# Nanobody design against Sco1/SenC/PrrC from Taylorella

The target was the cytochrome oxidase biogenesis protein Sco1/SenC/PrrC from Taylorella.

Target sequence: MKRLISALVIGWGTWALPPVLAGVNTAQLAQTDTTVYPIKGNLPDLKFELNSTDKSYTEEDFKGYVTLITFGYASCPDICPTTLAELNILQNSLSPEQAAKVRVIFISVDPYRDTPELLKNYVSAFSDRILGLTSDEKTIAKLAKRYRVAYQIEKPKNDDPNAYYEVMHARGIYIFDQDLNARFLATNAIETDKLRSSVIKLIEGK

Starting nanobody, numbered sequentially along the chain: EVQLVESGGGLVQAGGSLRLSCVASGITISGRLMAWYRQPPGNERDWVATIKGSRTAYADSVKGRFTVSRDNAKNTLYLQMNSLEPEDTATYYCWDFDDRIWGQGTLVTVSS

Here is the predicted structure of the unmutated complex.
Amino acid sequence: MKRLISALVIGWGTWALPPVLAGVNTAQLAQTDTTVYPIKGNLPDLKFELNSTDKSYTEEDFKGYVTLITFGYASCPDICPTTLAELNILQNSLSPEQAAKVRVIFISVDPYRDTPELLKNYVSAFSDRILGLTSDEKTIAKLAKRYRVAYQIEKPKNDDPNAYYEVMHARGIYIFDQDLNARFLATNAIETDKLRSSVIKLIEGK
Amino acid sequence: EVQLVESGGGLVQAGGSLRLSCVASGITISGRLMAWYRQPPGNERDWVATIKGSRTAYADSVKGRFTVSRDNAKNTLYLQMNSLEPEDTATYYCWDFDDRIWGQGTLVTVSS
């Protein structure tokens, strides 16, 4: 029934995790860059209505916090686990006072498979401080369009929820300030110090 | 010095089972964010499973067949692999996200 195939691991998953190879200069092989772009009015303010297991959340729940948002899905084979783990490292690099001012959200673009309960269990395997949110397909499509998140779902035509399928999506971490303004877009979370610097800048009102 | 040493790999027929071990030294793995990755021959490393405290997550390709666990007294991370398939052939690595440390890897070959 399921035709799985062909290796879906194209891409991102192991790029953040440098191999140790005998006889090779691993520093040269493991280099992966993170770029944090300032946003100069190209993205709208934070606005959404999404669900967790216990309630609906809106952007108003995040006013007063520096909020990091990444889009993904629980069945993502490698880049989403890596991103979530790096965000946990970021959270651990902040002082308790700094961490209290930061919120991290993982938004699933695959609500067909990702229920709020599944997302809670998934993100909790990476961090106690990451909130997994989703909604129905129509709401997610509108949200992705608002923030220019490109994604593609190649769902099976037979509506079998257990059928294997892939989701293609843009990678990035969106960073909003305490007034819900979009301030930075990071290409990934691999060089945690670069994200940390941007987050601390916002915490300090800069 | 943090060190991770994997073992338990080998040749097994499809449908078989193996248990991999990762012994840690220089850190206490209890409560830490640890993972198993695998690198199929000629390919990139793929995420397999993550454990943090009592919470676990698995790649869809292994869910229901593989179980990650930890023995805190032995400071050892395990991967129980059941119902092995030829597509599971890879070098398996344990990973410590906090210290960014890989082990040396252990080769699993699943023959049809």

The structures and binding effects described here are all model predictions, and experiments might show something different.

## CDR1 and CDR2 at the target's helices

In round 1, L33I in the binder's CDR1 was predicted to diminish binding sharply. The leucine had rested against target A85 and N88, whereas the isoleucine variant could not be placed reliably. Isoleucine branches closer to the backbone, which this starting design may not have accommodated. The starting sequence remained the parent.

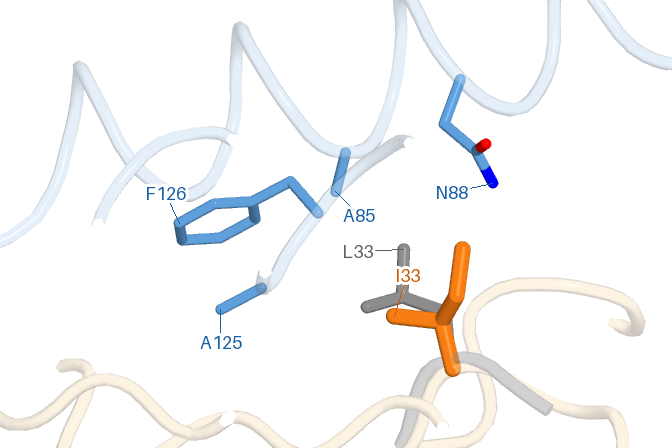
L33I is overlaid on the earlier pose near target A85, N88 and F126, with the old side chain gray, the new one orange and target residues blue. Throughout, dashed lines are the polar contacts of just the one model drawn; the description keeps to bonds found in a majority of the models.

Round 2 combined K52R+R55K in CDR2, and the variant was predicted to bind more tightly. K52 had lain against target F126 and S127. In a shifted pose, R52 kept those contacts, reached A125 and hydrogen-bonded to the backbone of S124 and F126. K55 still touched target S124 but gave up R55's hydrogen bond to N121 and contact with A125. Both new residues formed salt bridges with target D128.

Arginine's branched tip can serve several acceptors at once, which may suit this spot where a helix ends beside an acidic loop residue. Neither edit can be credited alone, and both passed into the new parent.

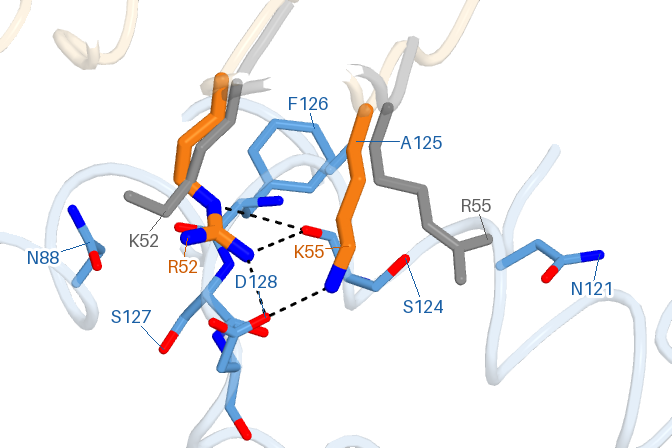
K52R+R55K is shown with target N121, S124, A125, F126, S127 and D128.

Round 3 applied L33I to this parent, where it was predicted to boost binding. I33 retained target A85 and N88 and added F126. As the pose moved, binder A57 met target Y122, and binder F97 gained P81 and F126, suggesting a more continuous hydrophobic patch. Given round 1, isoleucine's value apparently depended on the CDR2 around it. L33I was carried forward.

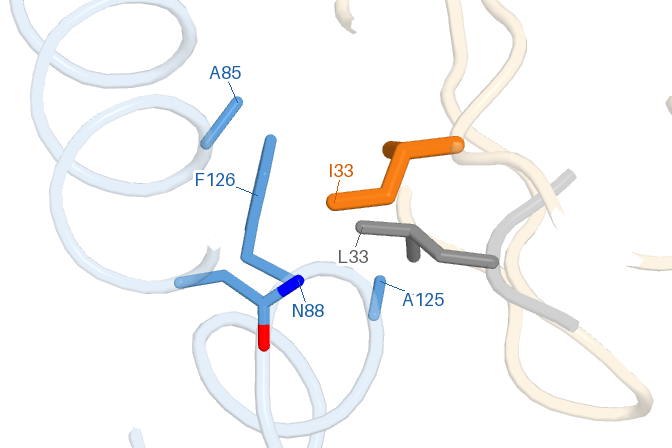
L33I is shown with target A85, N88, A125 and F126.

With A57G in CDR2, round 4 gave a design predicted to bind much more weakly. Alanine's methyl group had sat against target Y122, while glycine only grazed A125. The binder shifted, gaining hydrogen bonds from Y37 to target D78 and from R52 to the F126 backbone. However, its T50 and K55 lost target A125, and its F97 lost F126. The missing methyl and a more flexible backbone probably loosened the packing. The parent was kept.

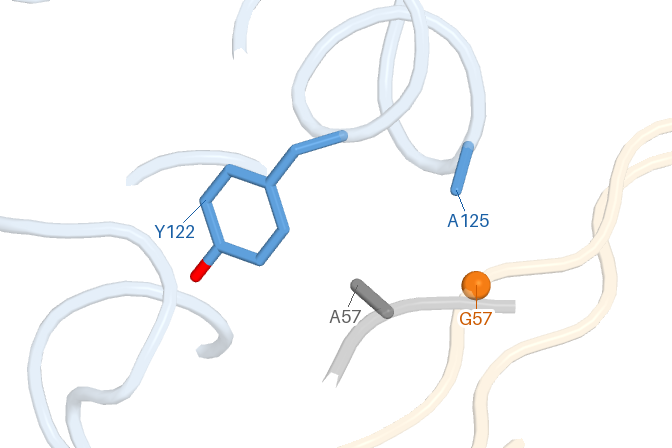
A57G is shown with target Y122 and A125.

## Positions in CDR3 and CDR1

I101L in CDR3, the edit of round 5, was predicted to leave binding about the same. I101 had touched target R3, but leucine found no lasting partner, and binder K55 lost target A125. Those contacts seemed to matter little, and the edit was not retained.

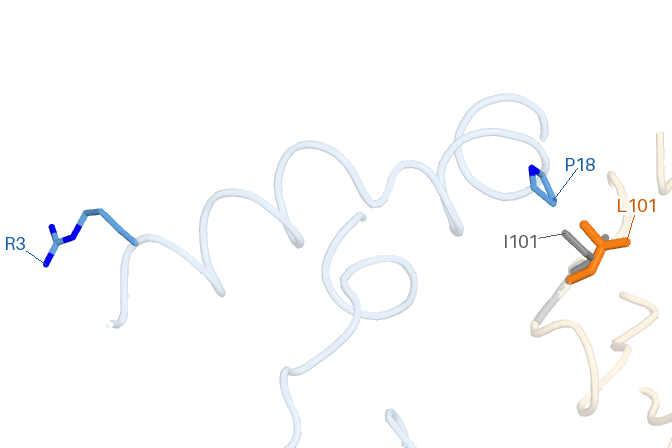
I101L is shown with target R3 and P18.

Round 6 introduced R32H in CDR1, which was predicted to boost binding. Neither residue made steady contact with the target, although the pose shifted and binder K55 lost target A125. The contacts did not explain the gain, and an indirect effect on the loop holding I33 was only a possibility. This variant became the parent.

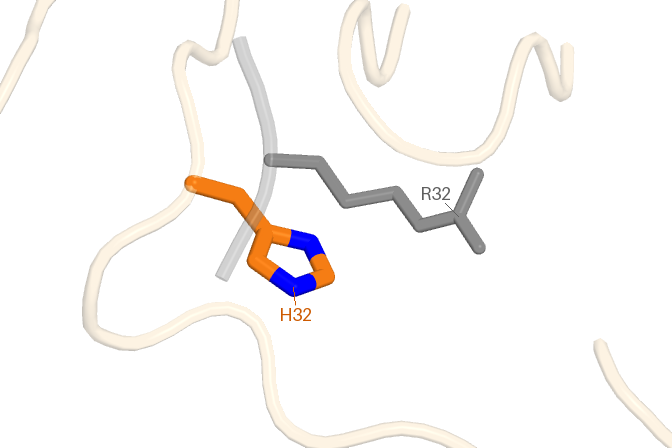
R32H is shown with no target residue close enough to be drawn.

In round 7, the reversion I33L was predicted to diminish binding. Leucine touched the same target residues, A85, N88 and F126, but the binder sat differently. Its framework residue W47 lost a backbone hydrogen bond with target P77, along with packing against P77 and Y122. In exchange, binder Y37 hydrogen-bonded to target T82, and binder K55 gained A125 and a salt bridge to D128. The shape of residue 33 thus seemed to influence how the framework was seated. I33 stayed.

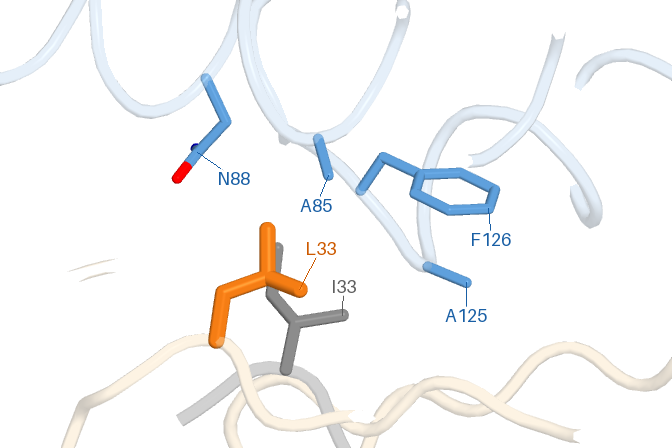
I33L is shown with target A85, N88, A125 and F126.

## The surface around target Y122 and F126

Round 8 tested A57V, and the resulting nanobody was predicted to bind more weakly. Valine kept target Y122 and added A125, but the pose moved, with binder T50 losing A125 as binder K55 gained it. The extra bulk may have displaced neighboring residues instead of filling empty space. The parent kept alanine.

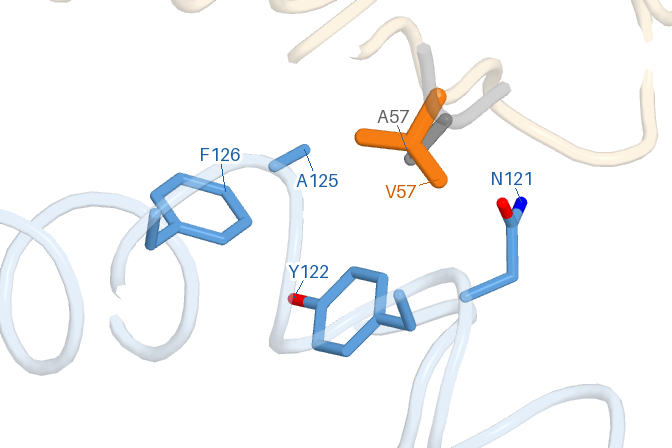
A57V is shown with target N121, Y122, A125 and F126.

F97E in CDR3 followed in round 9 and was predicted to diminish binding severely. The phenylalanine ring had spanned target P81, A85 and F126, and with glutamate no dependable pose emerged. A carboxylate would be costly to bury against these nonpolar residues and might also be repelled by nearby target E86. The edit was dropped.

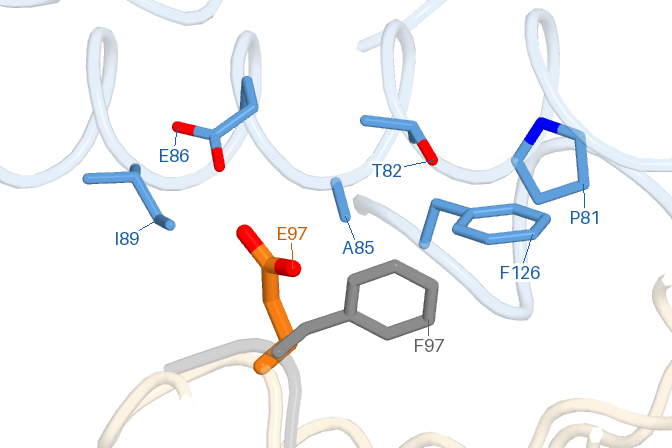
F97E is overlaid on the earlier pose near target P81, T82, A85, E86, I89 and F126.

Round 10 made A57G in the parent that now carried H32, and it was predicted to bind more weakly, by a smaller margin than in round 4. Contact with target Y122 again gave way to a faint touch on A125. In the altered pose, binder W47 exchanged packing on target P77 for F126, and binder R100 reached target I190. With glycine and valine both unfavorable, alanine appeared to be the best size here, and it remained.

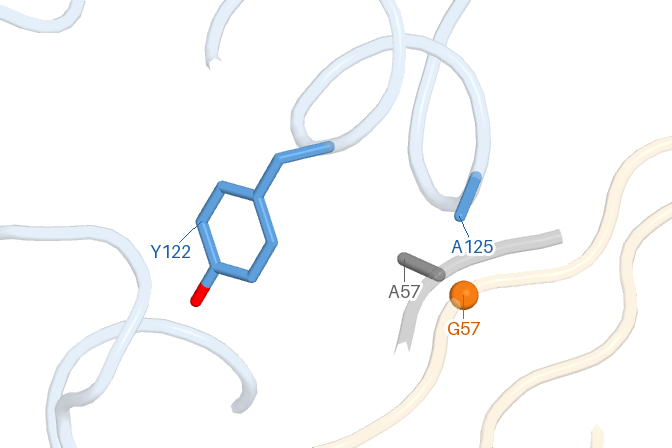
A57G is shown beside target Y122 and A125.

For I33E in round 11, the prediction was much weaker binding. Isoleucine's packing on target A85, N88 and F126 was replaced by an arrangement too uncertain to interpret. As at position 97, a charge probably suited this largely nonpolar surface poorly. The parent was unchanged.

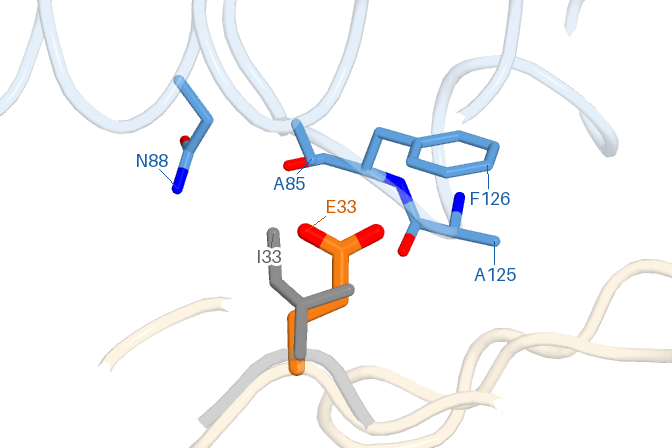
I33E is overlaid on the earlier pose near target A85, N88, A125 and F126.

## The helices bearing target I89 and A125

Round 12's edit, D98L in CDR3, was predicted to diminish binding greatly. Aspartate had only brushed target I89, and leucine packed against it. Yet the binder moved, taking its T50 off target A125 and its F97 off F126. The new hydrophobic contact apparently came at the expense of more valuable ones, so D98 was retained.

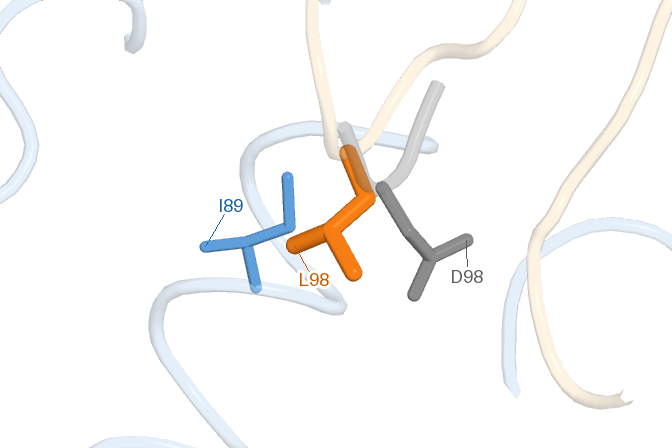
D98L is shown with target I89.

In round 13, a variant with T50D in CDR2 was predicted to bind far more weakly. Threonine had nestled against target A125 and F126, while the aspartate variant had no credible placement. Losing a methyl group and adding a charge beside the aromatic ring were likely causes. The parent stood.

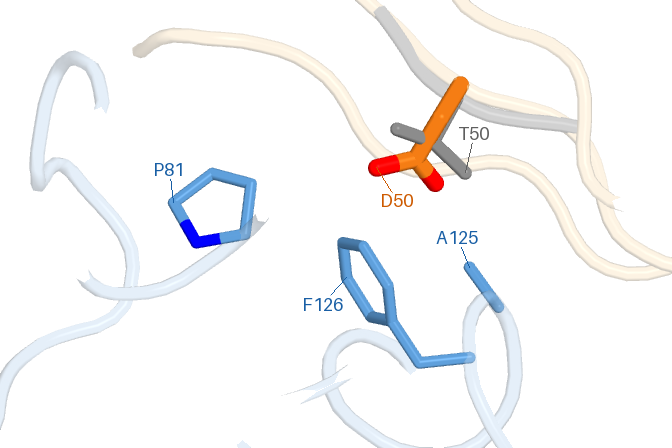
T50D is overlaid on the earlier pose near target P81, A125 and F126.

Round 14 paired T50F+D99W, which together were predicted to diminish binding sharply. F50 kept target F126 but traded A125 for A85, and CDR3 position 99 had no steady partner before or after. Binder I33 was displaced from target A85 and F126 toward I89. Binder W47 moved from target P77 to F126, and binder Y37 gained a hydrogen bond to T82. The large ring at 50 may have crowded I33, though D99W could also have contributed. Neither edit was kept.

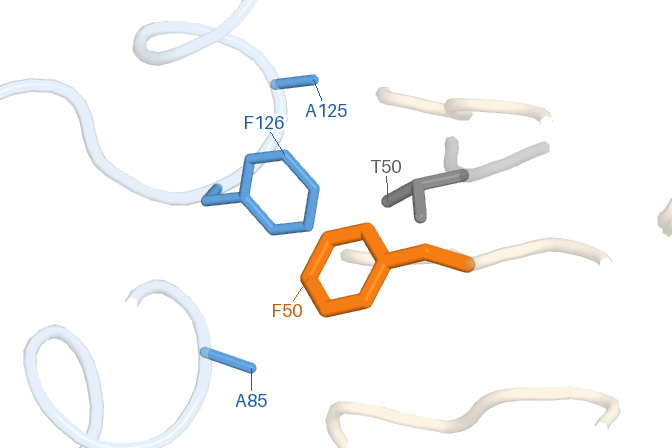
T50F is shown with target A85, A125 and F126.

T56S+R100H, spanning CDR2 and CDR3 in round 15, was predicted to diminish binding. Binder T56 had skimmed target N121 and A125, and serine skimmed only A125. In a shifted pose, R100's salt bridge to target E86 became a hydrogen bond and packing from histidine. Since histidine is mostly neutral, the lost charge pairing was a plausible cause, but the two effects were not separated. Both edits were discarded.

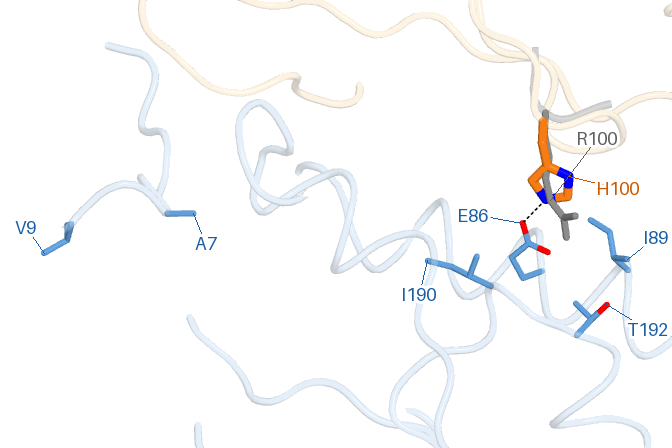
R100H is shown with target E86, I89, I190 and T192.

Round 16 brought T50V+A57W, and this design was predicted to bind far more weakly. T50 had contacted target A125 and F126, and A57 had contacted Y122, but the variant yielded no trustworthy pose. Tryptophan was probably too large for a site where even valine had been unfavorable. The effect of T50V alone remained unknown, and the parent was retained.

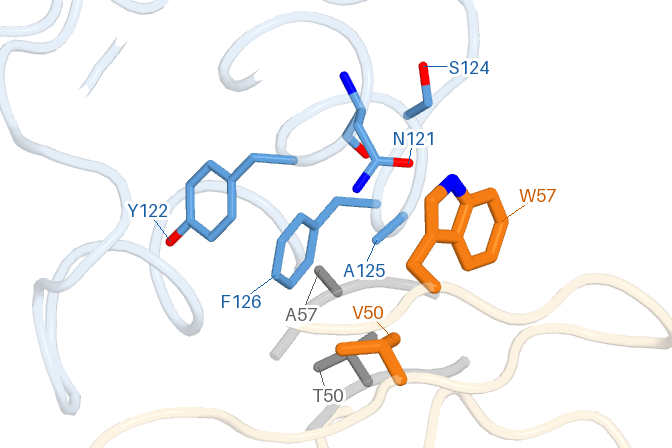
T50V+A57W is shown with target N121, Y122, S124, A125 and F126.

In round 17, I33T was predicted to diminish binding markedly. Threonine lost target A85, N88 and F126 and only just reached A125, while binder W47 lost its packing on target P77 as the pose changed. Threonine branches like isoleucine but is shorter and polar, so branching alone seemed insufficient. I33 was kept.

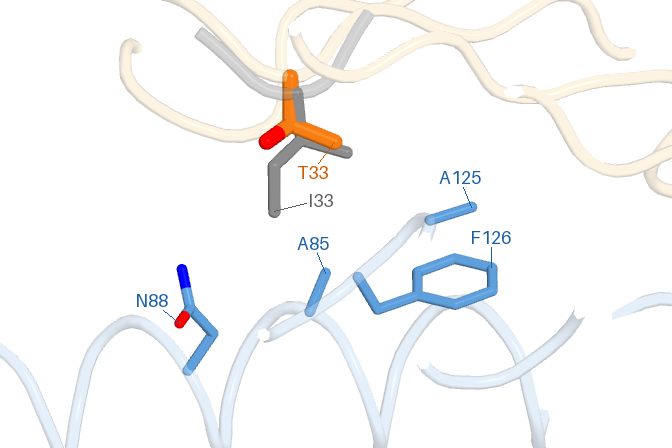
I33T is shown with target A85, N88, A125 and F126.

## The resulting interface

The best design was the parent established in round 6, carrying R32H+L33I+K52R+R55K. It had a confidently modelled interface and was predicted to bind far more tightly than the starting nanobody.

Final sequence: EVQLVESGGGLVQAGGSLRLSCVASGITISGHIMAWYRQPPGNERDWVATIRGSKTAYADSVKGRFTVSRDNAKNTLYLQMNSLEPEDTATYYCWDFDDRIWGQGTLVTVSS

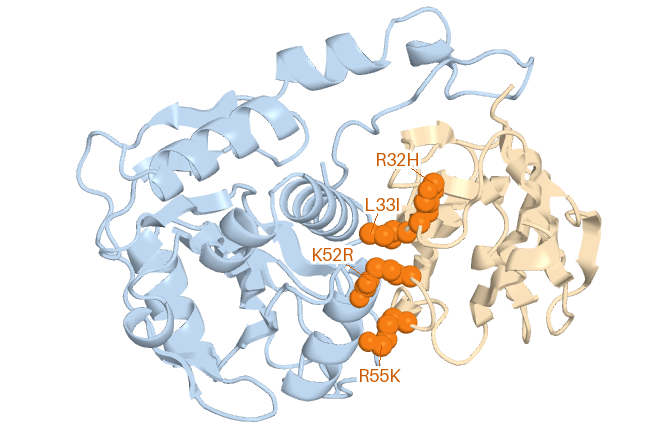
The whole final complex shows the target in pale blue and the binder in pale orange, with side chains that differ from the start as orange spheres.

## What the target asks of a binder

The predictions favored close, uncharged packing around target P81, A85, Y122, A125 and F126. That meant an aromatic F97, a compact T50 and a small A57 on the binder, together with I33, which was preferred to leucine only after the CDR2 edits.

Around this core, they favored positive side chains facing the target's acids, with binder R52 at D128 and R100 at E86. R52 came with K55, and both it and R100 were tested only in paired edits. H32 was also favored, for no visible reason. In the framework, W47 lay against target P77, P81 and Y122, and D60 paired with target S75 and R113, but neither was edited.

The predictions disfavored acids at binder positions 33, 50 and 97, threonine at 33, either glycine or added bulk at 57, and leucine at 98. New contacts generally did not compensate when an edit moved the binder off the target's A125 and F126 patch or unseated W47 from target P77.